A binder for this site on an AlpA family phage regulatory protein has to meet two kinds of chemistry at once. The surface is rich in arginine and lysine, which have charged tips on long hydrocarbon stems, yet it also presents the broad indole ring of a tryptophan. No binding has been measured: the structures and the outcomes drawn from them are all computed.

Target sequence: MKAEFNSPTSEERLQVLRNNGEPHDRLVREKERQHITSVSRSTAWKLEQVGQFPLRKSIGLKSCGWLLSDLLYWISER

Starting binder: SDYDRLAELREEAARVLAENREALGERKREVMKKAKKLGKYKSPEDFLDLFLDLAIAVSKAVEGDPEKAFIKKRIAALALSAFEIVERMLQ

Modelled complex:
């Protein structure tokens, strides 16, 4: 089964943020990401490897995160 | 045994990283330390957590360099194999 994740447009990002009461986009780290998406660390990693989850972004040298709008958009397509 | 298969995956990961140590650049020490921790796992679940830590560290070490991307891909394939084995062990 294939459910490729494609980046939302700027308009789509604004819409999902509004729909969720979020005034601004932001980077979300692993613990909060698990809470928002209800997907375990290992499951999110597996989905990312096959293009079915938003790509994590490097935050400086030692940490990673996701754009909140990517996560909310991913959820809206479930 | 399933534990023998986990040991084989750890050994192959260590071999890949040792062969490509210099390609890991500034993150070499961090990556090699995580590779060693894999041999000290406390449970199959812990093995997966440690392997995922390693895979992420490798991905960051080679980020942005297409000539080094094979290292990340090899380690990720081994991690996926570990997930399969551990899932069976926990049933």
């Amino acid at each position: 089964m294939k459910a490729e994740f494609n980046s939302p447009t700027s308009e789509e990002r604004l819409q999902v943020l509004r729909n969720n009461g979020e005034p601004h986009d932001r980077l979300v780290r692993e613990k909060e990401r698990q809470h928002i998406t209800s997907v375990s660390r290992s499951t999110a990693w597996k989905l990312e490897q096959v293009g079915q989850f938003p790509l994590r972004k490097s935050i400086g040298l030692k940490s990673c995160g996701w754009l909140l709008s990517d996560l909310l958009y991913w959820i809206s397509e479930r | 045994s399933d534990y023998d298969r986990l040991a084989e995956l750890r050994e192959e990961a260590a071999r890949v990283l040792a062969e490509n140590r210099e390609a890991l650049g500034e993150r070499k020490r961090e990556v090699m330390k995580k590779a060693k921790k894999l041999g000290k796992y406390k449970s199959p679940e812990d093995f997966l957590d440690l392997f995922l830590d390693l895979a992420i560290a490798v991905s960051k070490a080679v980020e942005g360099d297409p000539e080094k991307a094979f290292i990340k891909k090899r380690i990720a394939a081994l991690a996926l194999s570990a997930f399969e084995i551990v899932e069976r062990m926990l049933q």

Helices 3 and 4 of the binder face a target helix carrying R41, S42, W45 and K46, and helix 3 extends to the target's strand region around R56, S58 and C64. Each mutant is built from and compared with the incumbent, the best design so far.

## Mutant 1

With D49L, E63K and E87L, predicted affinity falls. Binder E87, on helix 4, forms a salt bridge with target K46 that leucine cannot make, while D49 and E63 only graze target R41 and S58. The mutant has no reliable pose. Removing acids opposite a basic surface is a plausible cause, but no mutation is isolated.

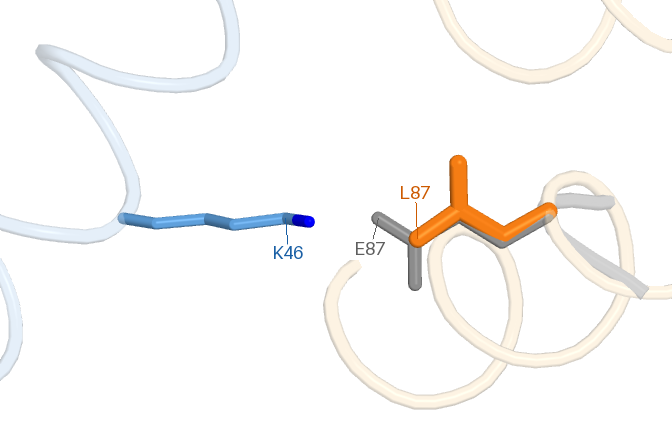
E87L is overlaid on the incumbent's pose near target K46, with the old side chain gray, the new one orange and target residues blue. The close-ups each come from a single predicted structure, whose polar contacts are dashed; the description keeps to bonds found in a majority of the models.

## Mutant 2

Together, I56T, E63R and E87G are predicted to be damaging. Threonine offers less hydrocarbon where I56, on helix 3, lies against target R56; glycine removes the acid facing target K46; and arginine reverses a loop charge. Any of these could explain the uncertain placement.

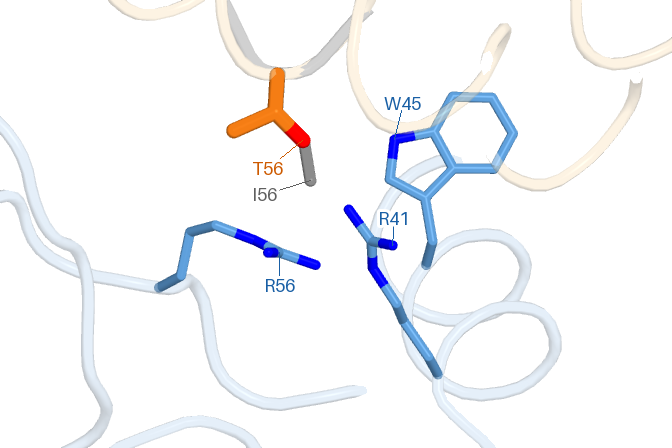
I56T is overlaid on the incumbent's pose beside target R41, W45 and R56.

## Mutant 3

The combination R27I, L52Y and F83L is expected to hurt. In the incumbent, R27 on helix 2 hydrogen-bonds to the backbone of target L61, which an isoleucine side chain cannot do. Binder L52 and F83 both contact target W45, so that packing is altered too, and no dependable complex emerges.

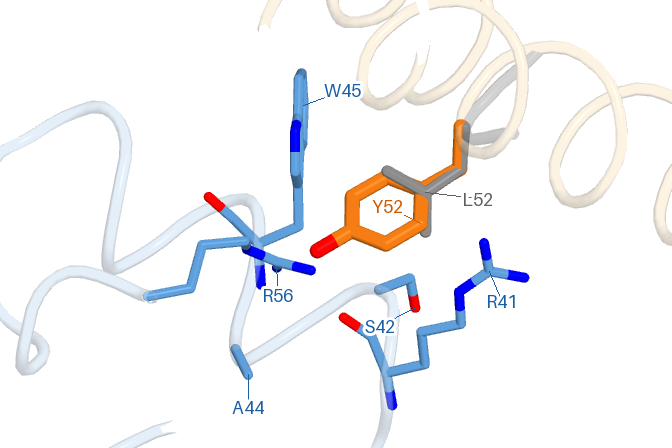
L52Y is overlaid on the incumbent's pose near target R41, S42, W45 and R56.

## Mutant 4

I56G alone weakens the modelled interaction and leaves the binding mode unresolved. Glycine removes the side chain resting on target R56 and may also loosen helix 3.

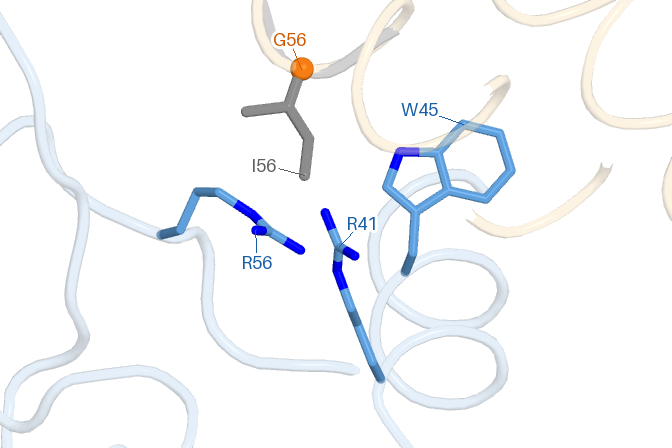
I56G is overlaid on the incumbent's pose with target R41, W45 and R56.

## Mutant 5

Predicted affinity falls with A55N. Binder A55, on helix 3, sits just within reach of target W45. The mutant cannot be placed reliably, perhaps because a larger, polar amide fits poorly beside the ring.

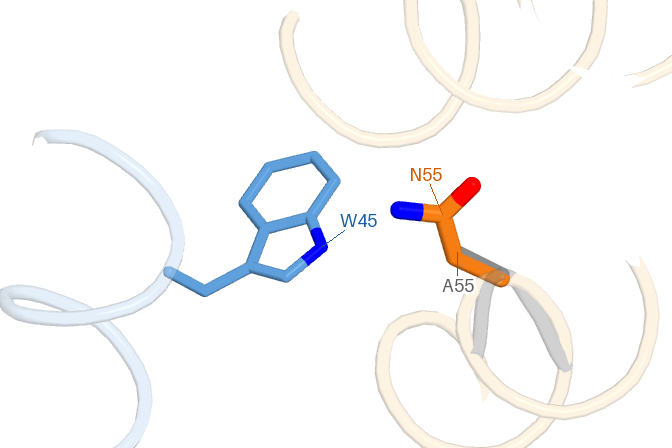
A55N is overlaid on the incumbent's pose next to target W45.

## Mutant 6

L80K is predicted to be damaging. The leucine on helix 4 lies against target W45, whereas lysine would bring a positive charge close to target K46. Repulsion and poorer packing are reasonable inferences, though there is no firm pose to check them against.

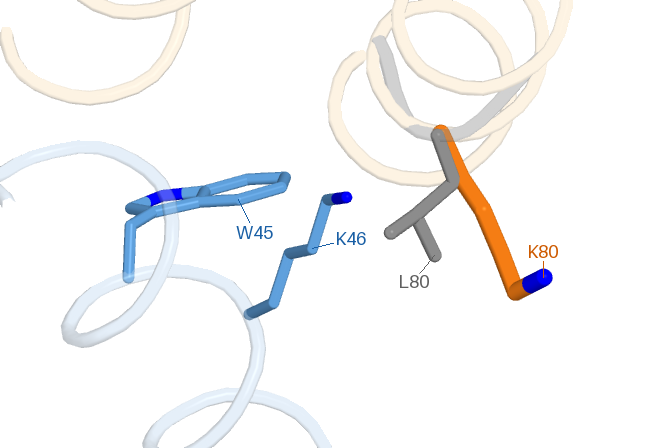
L80K is overlaid on the incumbent's pose by target W45 and K46.

## Mutant 7

The modelled interaction gets weaker with L52F. Binder L52, on helix 3, fits against target R41 and W45. Phenylalanine is also nonpolar, yet yields no convincing complex, which suggests that shape matters here as well as hydrophobicity.

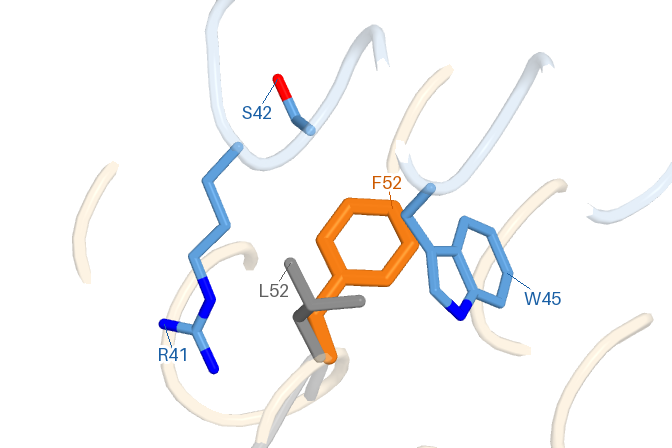
L52F is overlaid on the incumbent's pose among target R41, S42 and W45.

## Mutant 8

L52F, D53N and F83L together are expected to hurt, and the pose is again uncertain. Asparagine lacks the charge that binder D53 uses to pair with target R41, and leucine replaces a ring lying across target S42, W45 and K46. Because L52F is unfavorable alone, the other mutations cannot be judged.

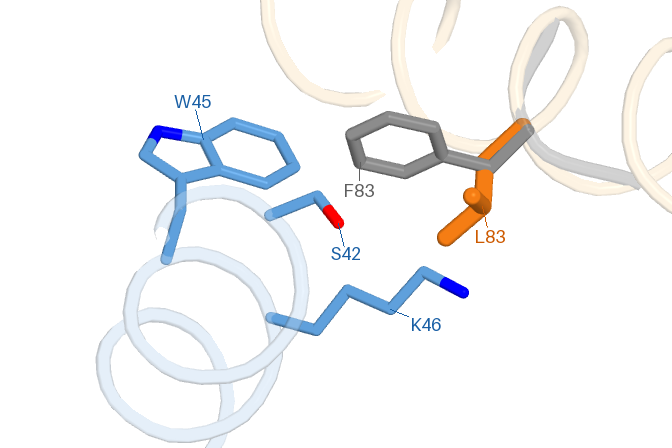
F83L is overlaid on the incumbent's pose facing target S42, W45 and K46.

## Mutant 9

With K60M, predicted affinity rises sharply. The lysine, late in helix 3, touches target C64; methionine instead settles against target R56 and S58. Binder R27 also gains a hydrogen bond to the backbone of target G60 and packs against target L61. Methionine probably keeps lysine's reach without putting a positive charge in a basic region. This mutant becomes the incumbent.

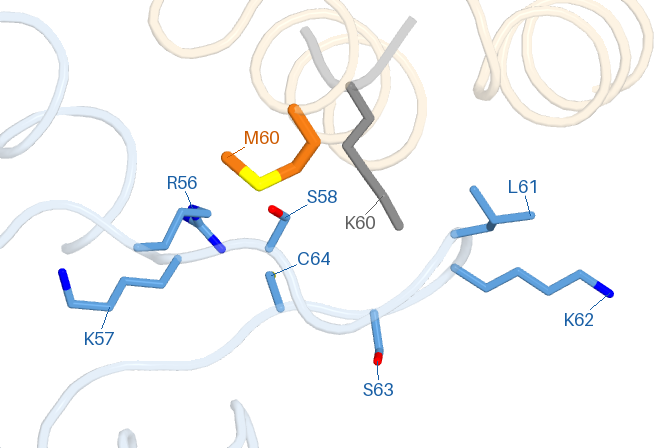
K60M is shown with target R56, K57, S58 and C64.

## Mutant 10

D49M, D53W and I56Y are predicted to be severely damaging as a set. In the incumbent, binder D49 makes a backbone hydrogen bond with target R41, D53 forms a salt bridge to it, and I56 rests on target R56. The mutant loses both acids and adds large rings to helix 3, so charge and crowding may both explain the lack of a credible pose.

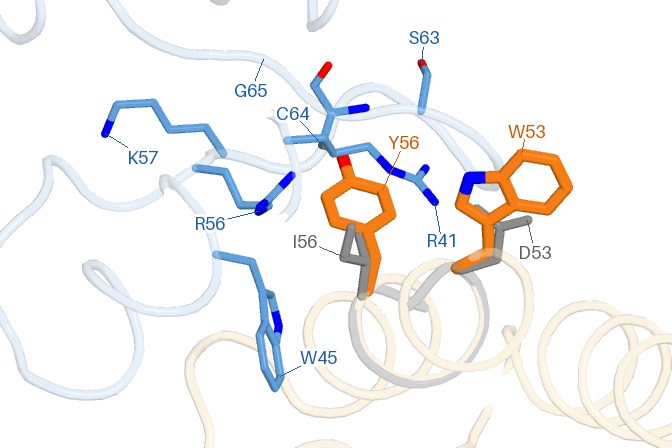
I56Y and D53W are overlaid on the incumbent's pose near target R41, W45 and R56.

## Mutant 11

F83I is predicted to be advantageous and is carried forward. On helix 4, isoleucine contacts target S42, W45 and K46, just as phenylalanine does, but the surroundings shift. Binder D49 gains a salt bridge to target R41, L80 reaches target K46, and E87 hydrogen-bonds to target S42. Meanwhile binder R27, M60 and E63 lose contacts with target G60, R56 and S58, respectively. The smaller side chain may let the binder sit better on the target helix.

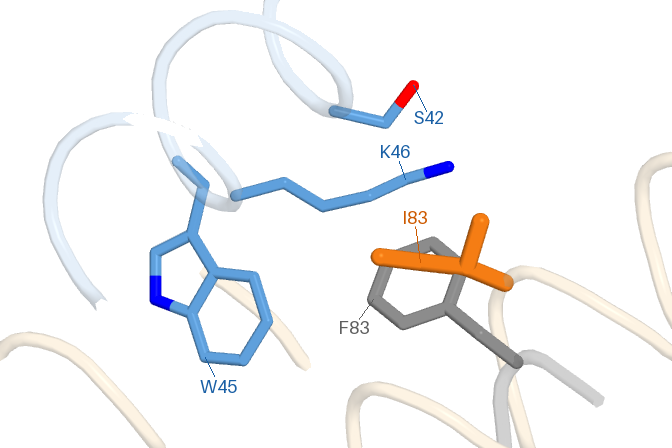
F83I is shown against target S42, W45 and K46.

## Mutant 12

The modelled interaction gets stronger with D2Y, M60F and L80Y, and all are kept in the new incumbent. Binder M60 now touches target S58 and C64, and phenylalanine extends this to R56 and K57. Y80 retains leucine's contacts with target W45 and K46 and adds Q49, although binder E87 loses its hydrogen bond to target S42. Position 2, on helix 1, has no persistent target contact before or after. Broader coverage by the rings at 60 and 80 is a likely explanation, but the credit cannot be divided.

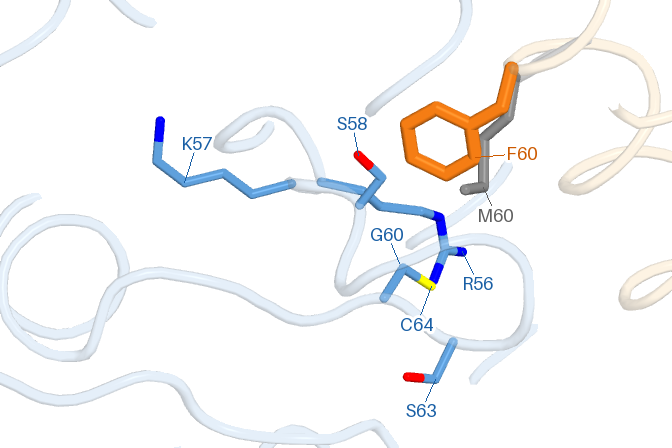
M60F is shown with target R56, K57, S58 and C64.

## Mutant 13

Predicted affinity falls steeply with R27L, D49A and L52K. Binder R27 lies against target L61, D49 pairs with target R41, and L52 contacts target R41, S42 and W45. Deleting an acid while adding a lysine beside that arginine may be why no trustworthy pose remains, though the individual effects are unknown.

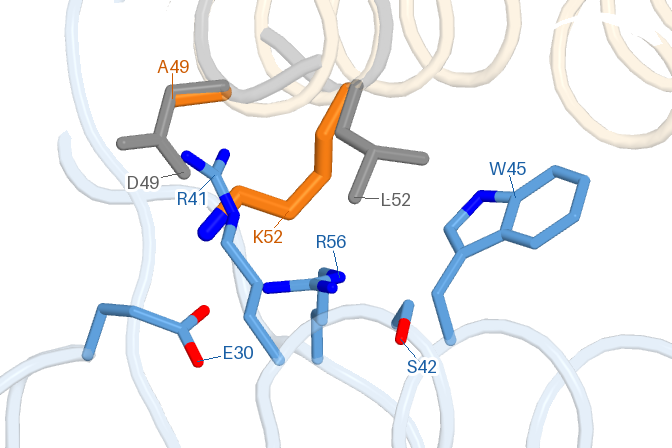
L52K and D49A are overlaid on the incumbent's pose near target R41, S42 and W45.

## Mutant 14

K72E is predicted to be tolerated, with essentially no change. The lysine on helix 4 only brushes target Q49, and glutamate makes no lasting contact. Charge seems to matter little at this edge, and the incumbent stands.

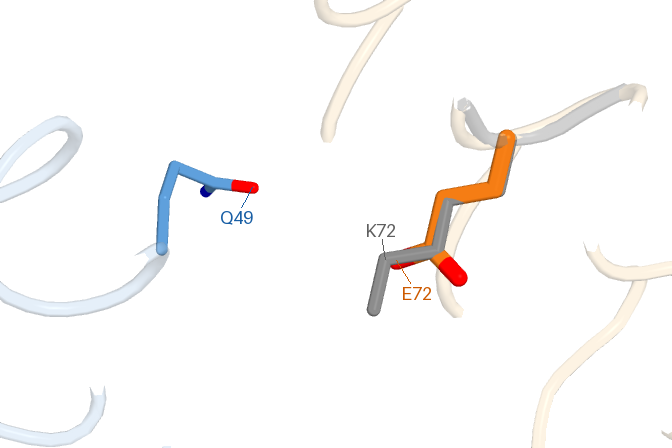
K72E is shown near target Q49.

## Mutant 15

A76S leaves predicted affinity about level and is not adopted. Both residues sit against target W45 from helix 4, so serine is apparently small enough to fit, with no evident benefit from its hydroxyl.

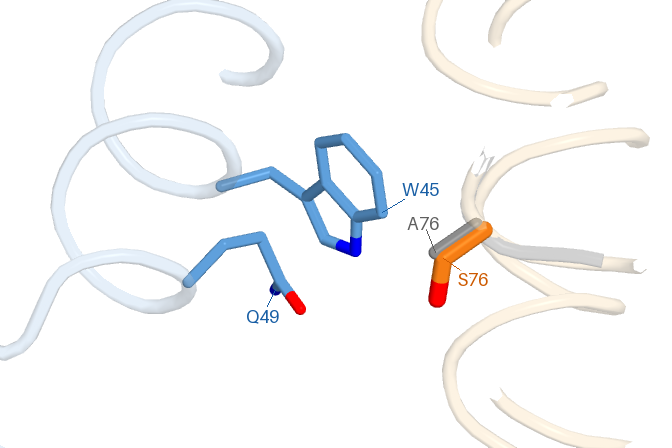
A76S is shown beside target W45 and Q49.

## Mutant 16

F60W is expected to hurt. Tryptophan keeps the contacts with target R56, K57 and S58 but misses C64, and binder E26 comes away from target L61. The larger ring probably fits this patch less closely.

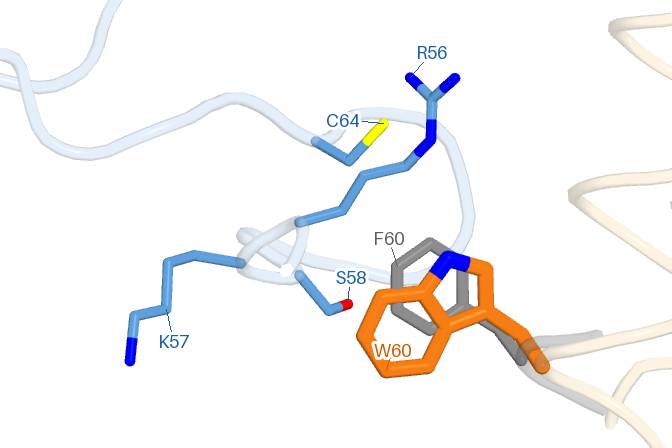
F60W is shown with target R56, K57, S58 and C64.

## Mutant 17

With I56Y alone, the modelled interaction gets weaker. Tyrosine still touches target R56 and adds W45. Binder R27 gains hydrogen bonds to target S58 and the G60 backbone, and binder D49 packs against target R41. These added contacts do not explain the decline.

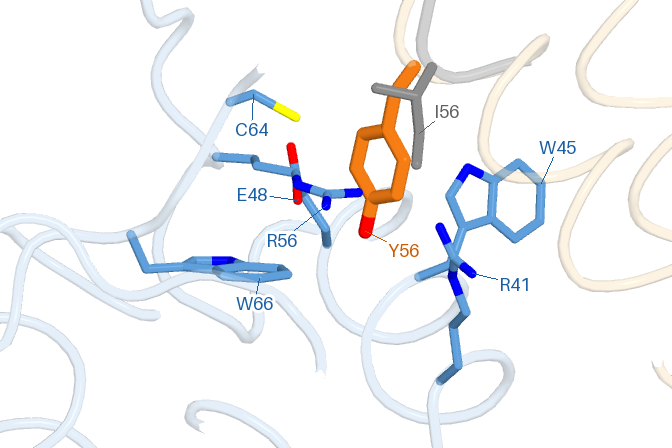
I56Y is shown among target R41, W45 and R56.

## Mutant 18

F60T lowers predicted affinity. Unlike phenylalanine, threonine makes no sustained contact with the target's strands, presumably because it is too short. Binder E26, E30 and L52 also lose their packing against target L61, K62 and S42, respectively.

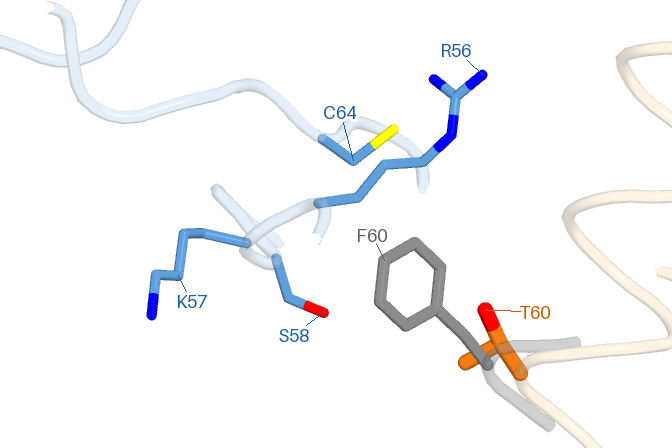
F60T is shown facing target R56, K57, S58 and C64.

## What the predictions favor

The best design is mutant 12, which differs from the start by D2Y, K60F, L80Y and F83I. It is predicted to bind far better, with a confidently modelled interface.

Final binder: SYYDRLAELREEAARVLAENREALGERKREVMKKAKKLGKYKSPEDFLDLFLDLAIAVSFAVEGDPEKAFIKKRIAALAYSAIEIVERMLQ

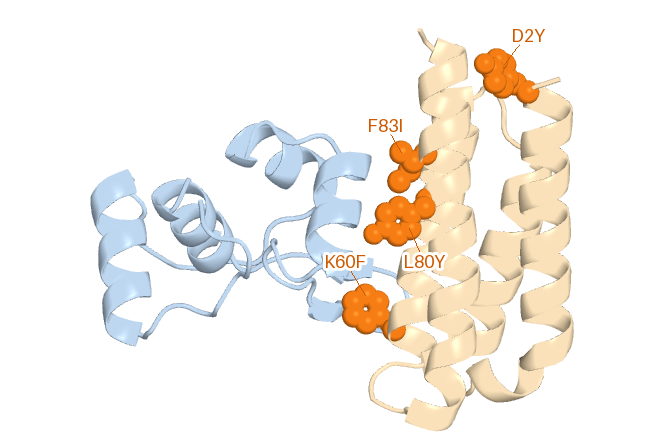
The final complex is shown with the target pale blue, the binder pale orange and the side chains that differ from the start as orange spheres.

The predictions favor a largely nonpolar cradle for target W45, formed by binder L52, A55, A76, A79, Y80 and I83. Shape matters within it: leucine is preferred to phenylalanine at 52, and isoleucine to phenylalanine at 83. Position 76 accepts alanine or serine, but asparagine at 55 and lysine at 80 are best avoided. Tyrosine at 80 is supported only in combination.

Against the target's strands, binder position 60 favors an uncharged side chain with reach, such as methionine or phenylalanine, while threonine appears too short and tryptophan too bulky. Isoleucine at 56 suits target R56 better than glycine or tyrosine. Binder E26, R27 and E30 extend the interface to the target's L61 and K62 loop.

Binder D49 and D53 pair with target R41 and are worth keeping acidic, although neither is tested alone. Overall, the models favor acids at that arginine and well-fitted nonpolar side chains over the tryptophan and the stems of the basic residues, without positive charge at binder positions 60 or 80.